# Designing a minibinder against a DUF7660 family protein

The target is a DUF7660 family protein from Tenacibaculum.

Target sequence: MIDIKEINKMEKKEDFTNFISLLIKSYDNSSNWENKNLKDYLEGLGSWIEDMDGFFENMNIDKPENINWKFIAMALSAATVYE

Starting binder: SEEQEEEDLEKAIEVLEELIRMAKEGKLTVKELFRILKNMEKNQRKALRKLIVARIKAAEAEGPDSEEAAEELAALKEIHYLMQGVAAYRMSNQ

Predicted starting complex, target first:
Amino acid sequence: MIDIKEINKMEKKEDFTNFISLLIKSYDNSSNWENKNLKDYLEGLGSWIEDMDGFFENMNIDKPENINWKFIAMALSAATVYE
Amino acid sequence: SEEQEEEDLEKAIEVLEELIRMAKEGKLTVKELFRILKNMEKNQRKALRKLIVARIKAAEAEGPDSEEAAEELAALKEIHYLMQGVAAYRMSNQ
Repeated sequence: MIDIKEINKMEKKEDFTNFISLLIKSYDNSSNWENKNLKDYLEGLGSWIEDMDGFFENMNIDKPENINWKFIAMALSAATVYE
Repeated sequence: SEEQEEEDLEKAIEVLEELIRMAKEGKLTVKELFRILKNMEKNQRKALRKLIVARIKAAEAEGPDSEEAAEELAALKEIHYLMQGVAAYRMSNQ
């Protein structure tokens, strides 16, 4: 799993593609993913998006005004475990 | 199945009542919530989140009109906040 603080530092497309490679490895390596099939993952993504204001407040991280690479990475990482 | 969905909801209600009591007593932490959630079935955890969100929305729409109602709303919000913390905890420990 990629640390939230590392995701929050993401700025470039290359950072995101590297993140995706790490995310894939976390799935292949018997990760602690809670949402291990497509349906559960998409439901987790949707639920996290609904709840995300609380997530950013809890982590004391600014909620992005615009969708950017770190926001997308954050959502994809949270979707692995959020139910 | 409808029968399984009802059983999942009944479990979610039972757990939520315990979580509210723990939150009011100041005993609920991210780690304790994680332990409780881990002992639930996946669909029960999904039902619990939906139940919490629905109850917060209902209470905010009506507006709490007593100290007891305000305390319950605060407890629900604390539990919901801690669920975000559990997600973050899980993301950081792998």

All structures and binding effects described here are computed, and none is a laboratory measurement.

## The acidic patch and the Phe55 surface

Q: Binder Lys42 pairs with target Glu83, and binder Arg49 with target Glu50 and Asp51. What does Lys42→Gln/Arg49→Tyr do?

A: Predicted binding is reduced, so the start remains the running best. Gln42 keeps the lysine's hydrogen bonds and Tyr49 hydrogen-bonds to target Asp51, but their salt bridges are gone. This acidic patch probably prefers positive partners.

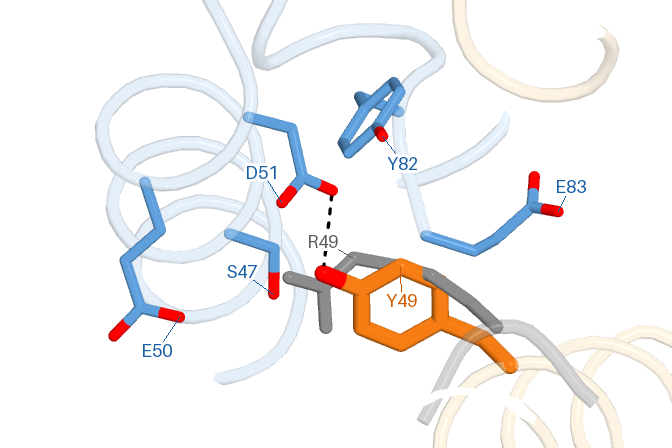
Arg49→Tyr is shown with the old side chain gray, the new one orange, and target Ser47, Glu50, Asp51, Tyr82 and Glu83 blue. These views use one predicted model apiece and draw its polar contacts as dashes; only those that persist from model to model count as bonds in the text.

Q: Binder Gln84 lies against target Asp51, Gly54 and Phe55 and hydrogen-bonds to Tyr82, while binder Ser92 has no steady partner. What about Gln84→Met/Ser92→Asn?

A: Computed binding goes up sharply, making this the running best. Met84 rests on target Gly54, Phe55, Asn58 and Tyr82, while Asn92 meets target Asp3 and hydrogen-bonds to Ile4's backbone. Nonpolar packing against aromatic rings and the added hydrogen bond may both help.

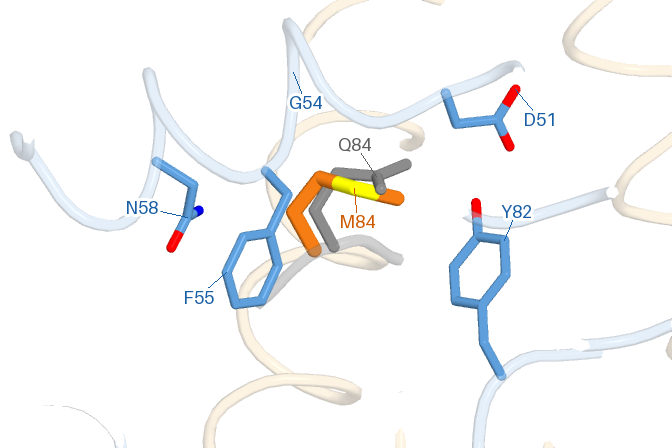
Gln84→Met appears beside target Asp51, Gly54, Phe55, Asn58 and Tyr82.

Q: Binder Arg45 and Arg90 both pair with target Glu34, and Asn92 holds target Ile4. How does Arg45→Ala/Arg90→Glu/Asn92→Tyr fare?

A: Predicted binding is greatly reduced, and the binder cannot be placed reliably. Removing one positive charge and reversing another near a glutamate is a plausible cause, though the tyrosine may contribute.

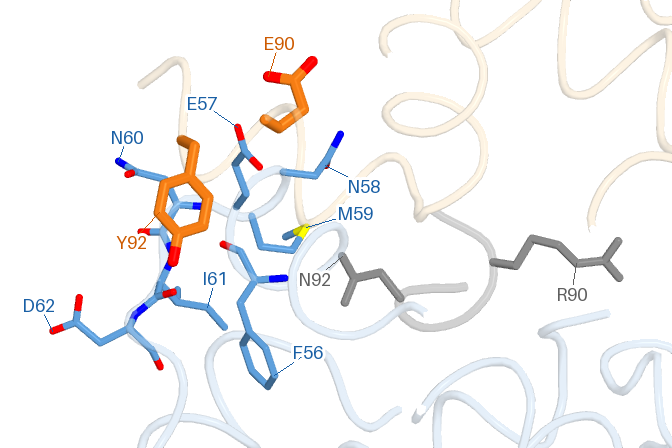
Asn92→Tyr/Arg90→Glu is laid onto the earlier pose, with target residues Phe56 through Asp62.

Q: Binder Arg49 and His80 both contact target Asp51. What follows from Arg49→Thr/His80→Phe?

A: Computed binding goes down steeply, with no trustworthy arrangement of the complex. Threonine lacks arginine's reach and charge, and phenylalanine offers no hydrogen bond, so the aspartate may be left unsatisfied.

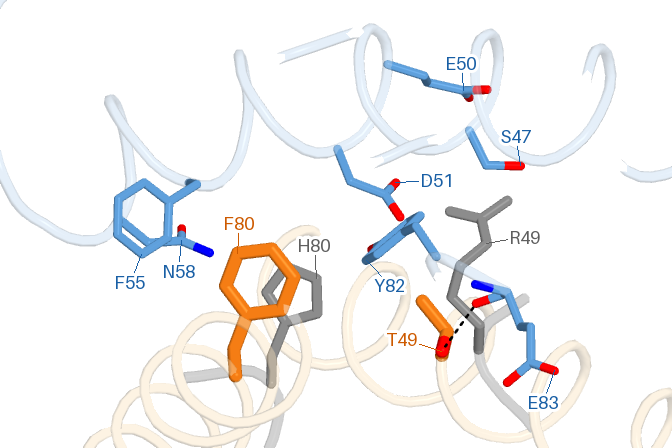
Arg49→Thr/His80→Phe is drawn with target residues including Ser47, Glu50 and Asp51.

Q: Binder Met91 nestles among target Ile4, Phe55, Ser77 and Ala78. Binder Asn92 also touches Ile4, and Lys42 pairs with target Glu83. What happens with Lys42→Ala/Met91→Trp/Asn92→Tyr?

A: Predicted binding is much reduced, and the binder's position becomes uncertain. Two bulky rings may crowd this site, but their effect cannot be separated from the lost charge.

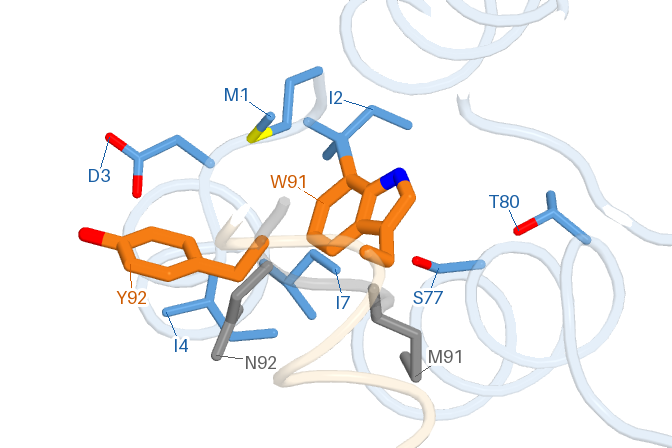
Met91→Trp/Asn92→Tyr is shown near target Met1 through Ile4, Ile7, Ser77 and Thr80.

## Around target Ile4, Asp51 and Asn58

Q: Binder His80 leans on target Asp51, and Asn92 on target Asp3 and Ile4. What comes of His80→Tyr/Asn92→Ser?

A: Computed binding goes down a long way. Tyr80 hydrogen-bonds to Asp51, but Ser92 only grazes the target, perhaps too short to keep the backbone bond. Binder Lys50 also loses its salt bridge.

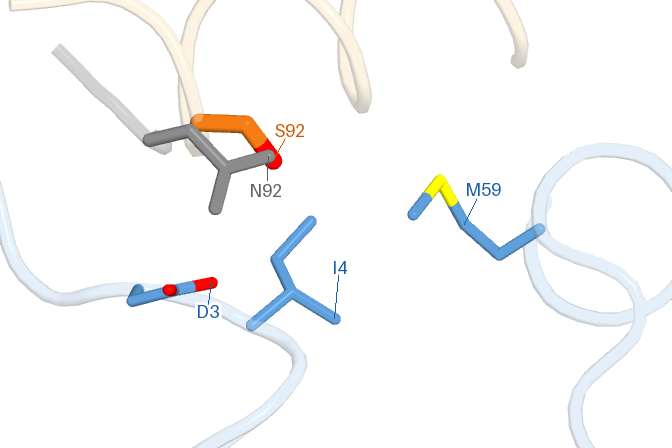
Asn92→Ser appears with target Asp3, Ile4 and Met59.

Q: Binder Lys50 pairs with target Glu43, Tyr81 covers target Glu57 and Asn58, and Asn92 bonds to target Ile4. What about Lys50→Glu/Tyr81→Arg/Asn92→Gly?

A: Predicted binding is strongly reduced. Arg81 hydrogen-bonds to Asn58 without the ring's packing, and neither Glu50 nor Gly92 makes lasting contact. Charge repulsion and lost packing could both matter.

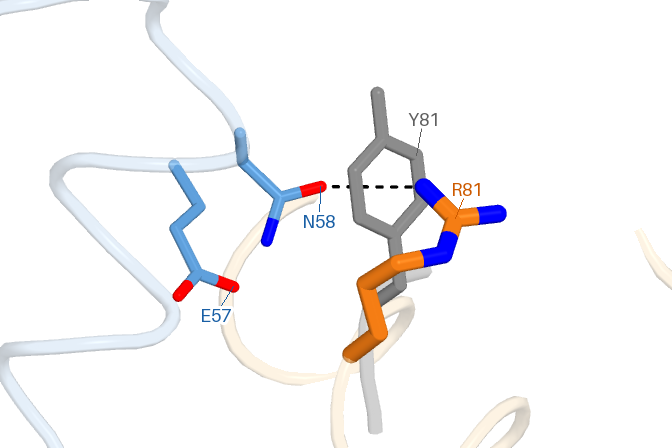
Tyr81→Arg is drawn beside target Glu57 and Asn58.

Q: Binder Lys42 pairs with target Glu83, Tyr81 rests on target Glu57 and Asn58, and Ala88 fits against target Phe55 and Met59. How does Lys42→Tyr/Tyr81→Ser/Ala88→Met compare?

A: Computed binding goes down markedly. Tyr42 makes hydrogen bonds but no salt bridge, and Ser81 misses Glu57. Met88 reaches target Ile4 and Trp48 while binder Met84 leaves target Gly54 and Asn58, suggesting that added bulk disturbs the neighboring fit.

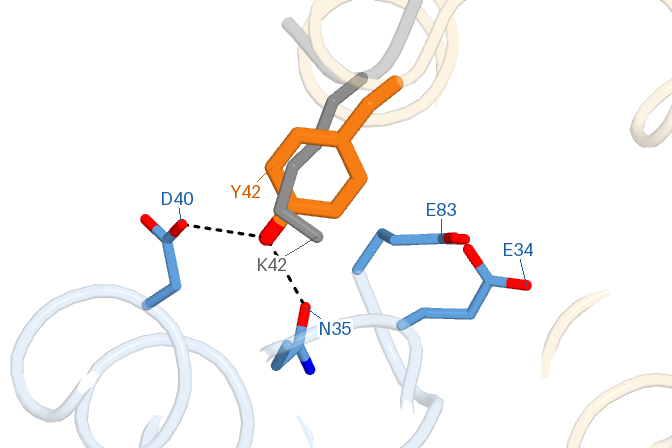
Lys42→Tyr is shown among target Glu34, Asn35, Asp40 and Glu83.

Q: Binder Arg49 engages target Ser47, Glu50 and Asp51, sharing the last with binder His80. What does Arg49→Phe/His80→Tyr do?

A: Predicted binding is heavily reduced, and no dependable pose emerges. As in the other designs lacking Arg49, the acids probably miss their countercharge, although that mutation never comes alone.

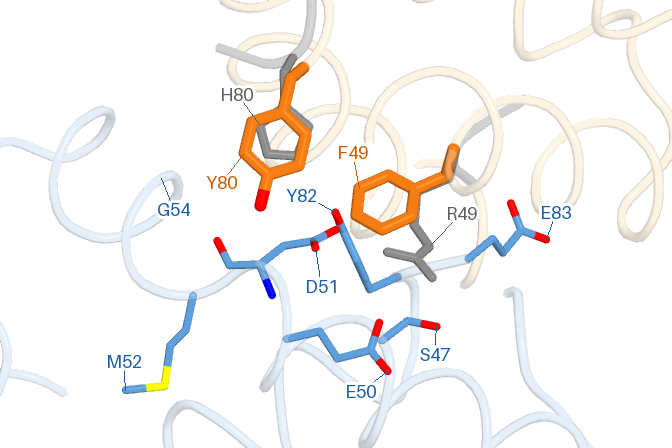
Arg49→Phe/His80→Tyr is overlaid on the earlier pose, near target Ser47, Glu50 and Asp51.

Q: Binder Lys42 sits by target Asp40 and Glu83, and Ala88 by target Phe55 and Met59. Where does Lys42→Glu/Ala88→Trp lead?

A: Computed binding goes down sharply. Without a reliable complex the reasons are guesses: glutamate may repel the acids, and tryptophan may overfill alanine's space.

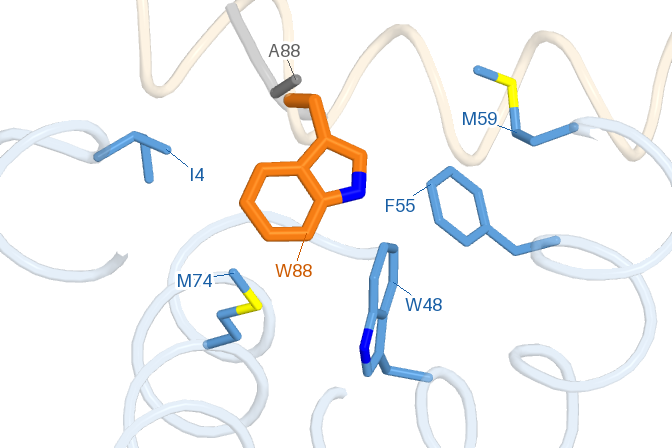
Ala88→Trp appears with target Ile4, Trp48, Phe55, Met59 and Met74.

Q: Binder Tyr81 touches target Glu57 and Asn58, and Met84 spans target Gly54, Phe55, Asn58 and Tyr82. What about Tyr81→Lys/Met84→Gln?

A: Predicted binding is reduced. Lys81 loses Glu57, and Gln84 regains its hydrogen bond to Tyr82 but covers less of the target. That bond apparently cannot repay the packing lost at both positions.

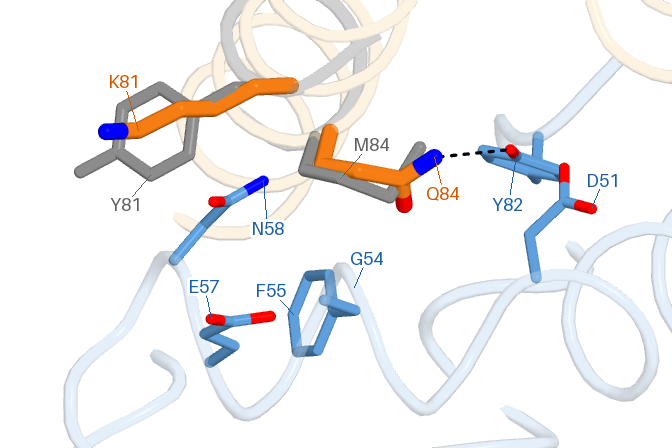
Met84→Gln/Tyr81→Lys is drawn with target residues including Phe55, Glu57, Asn58 and Tyr82.

Q: Binder Asn93 just brushes target Asn32, while Tyr81 lies along target Glu57 and Asn58. What results from Tyr81→Arg/Asn93→Asp?

A: Computed binding goes down. Arg81 hydrogen-bonds to Asn58, Asp93 skims target Met1, and binder Asn92 slips off target Asp3. A flexible, charged side chain may be a poor substitute for the flat ring.

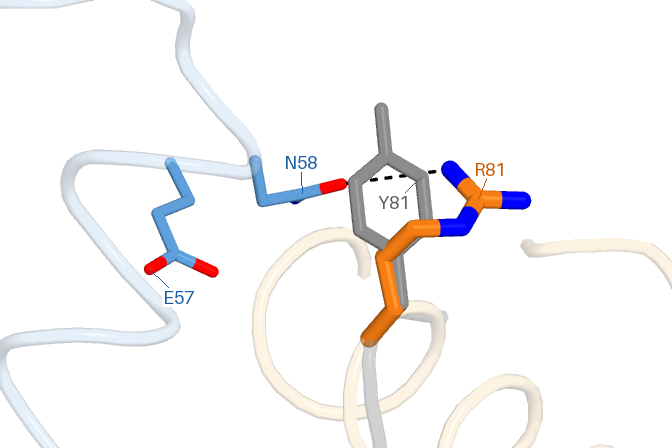
Tyr81→Arg is shown next to target Glu57 and Asn58.

## The end of the binder's fourth helix

Q: Binder Tyr81 meets target Glu57 and Asn58, Ala88 meets target Phe55 and Met59, and Arg90 pairs with target Glu34. How does Tyr81→Phe/Ala88→Ile/Arg90→Tyr fare?

A: Predicted binding is greatly reduced. The binder shifts, putting Phe81 on target Phe55, Asn58 and Met59 and Ile88 on target Met74, with Tyr90 hardly engaged. Branched bulk at 88 or the missing salt bridge could drive the move.

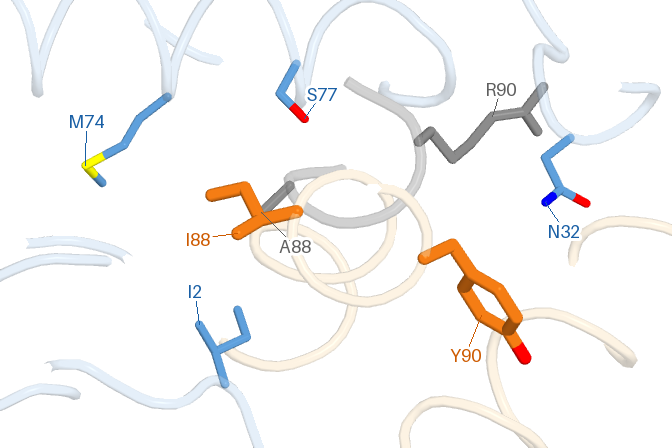
Ala88→Ile/Arg90→Tyr appears with target Ile2, Asn32, Met74 and Ser77, the old binder laid onto the new pose.

Q: Binder Met84 and Met91 both press against target Phe55. What happens with Met84→Thr/Met91→Tyr?

A: Computed binding goes down steeply, despite new hydrogen bonds from Thr84 to target Gly54 and Asn58 and from Tyr91 to target Ile2 and Ser77. Thr84 reaches neither target Phe55 nor Tyr82, so nonpolar fit may count for more here.

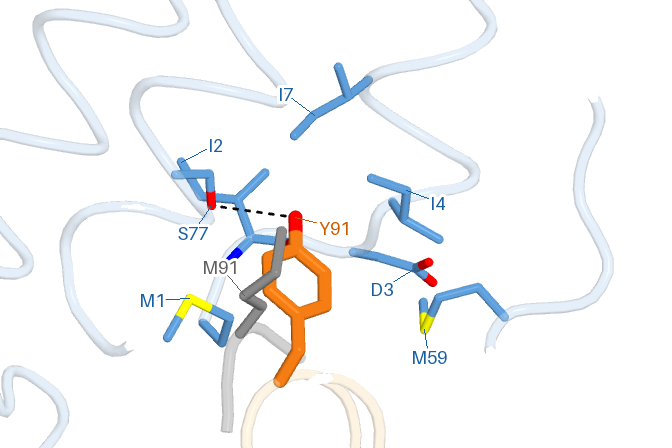
Met91→Tyr is drawn with target Met1 through Ile4, Ile7, Met59 and Ser77.

Q: Binder Lys50 and Arg90 pair with target Glu43 and Glu34 respectively, and binder Ala87 touches target Tyr82. What about Lys50→Arg/Ala87→Ile/Arg90→Trp?

A: Predicted binding is much reduced. Ile87 adds contact with target Val81, which Trp90 also touches, but Arg50 finds no stable partner. Losing both salt bridges probably outweighs the extra packing.

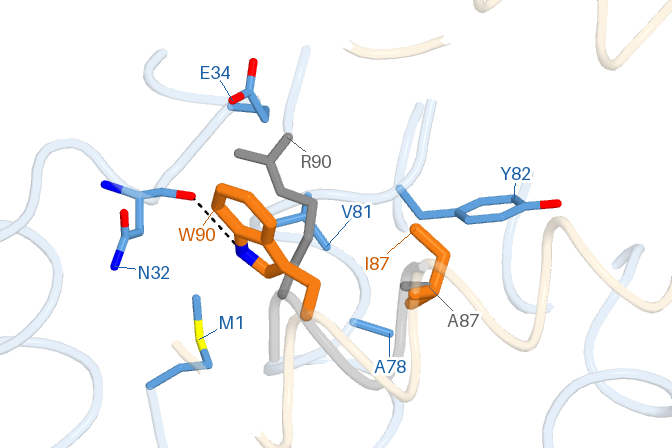
Arg90→Trp/Ala87→Ile is shown with target residues including Glu34, Val81 and Tyr82.

Q: Binder Met22 and Met83 make no lasting target contact, and Ala87 rests on target Tyr82. What does Met22→Leu/Met83→Lys/Ala87→Val do?

A: Predicted binding is improved, and this becomes the running best. Val87 touches target Phe55 as well as Tyr82, Lys83 grazes target Glu83, and Leu22 stays out of contact. Binder Lys50 loses its salt bridge. Valine's extra packing is a plausible reason for the gain, but no design isolates it.

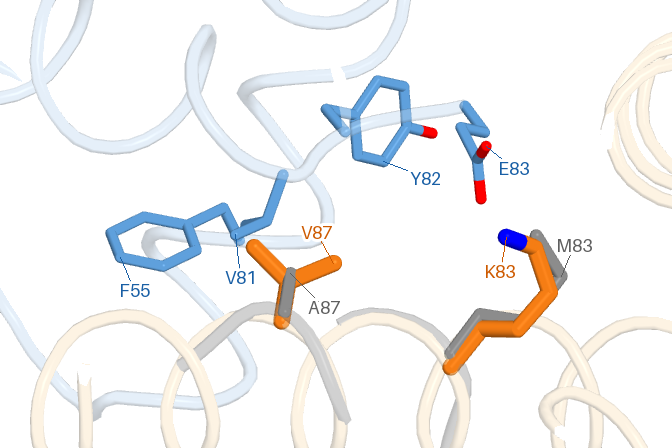
Ala87→Val/Met83→Lys appears with target Phe55, Val81, Tyr82 and Glu83.

## The whole interface

The best design overall carries Met22→Leu/Met83→Lys/Gln84→Met/Ala87→Val/Ser92→Asn. Its interface is modelled with confidence, and its predicted binding is greatly improved over the start.

Final binder: SEEQEEEDLEKAIEVLEELIRLAKEGKLTVKELFRILKNMEKNQRKALRKLIVARIKAAEAEGPDSEEAAEELAALKEIHYLKMGVVAYRMNNQ

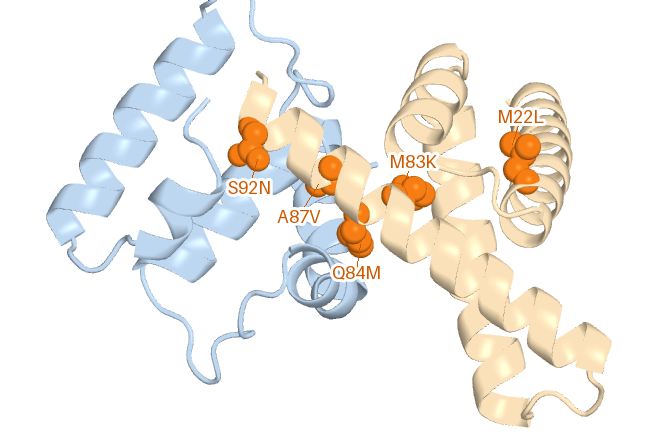
The final complex shows the target pale blue, the binder pale orange, and side chains that differ from the start as orange spheres.

The predictions favor a binder that meets this target's acids with positive charge. Binder Lys42, Arg45, Lys46 and Arg49 on the third helix, together with Arg90 on the fourth, pair with target Glu34, Asp40, Glu43, Glu50, Asp51 and Glu83.

Around target Phe55 and Tyr82, they favor moderately sized nonpolar side chains: binder Met84, Val87 and Met91, with a small Ala88 alongside. They also favor binder Tyr81 against target Glu57 and Asn58, and binder Asn92 bonding to the backbone of target Ile4.

They disfavor removing or reversing those positive charges, adding bulk at 88 or 91, and trading packing for hydrogen bonds at 81 or 84. Because every design changes several residues, each single-position preference remains an inference.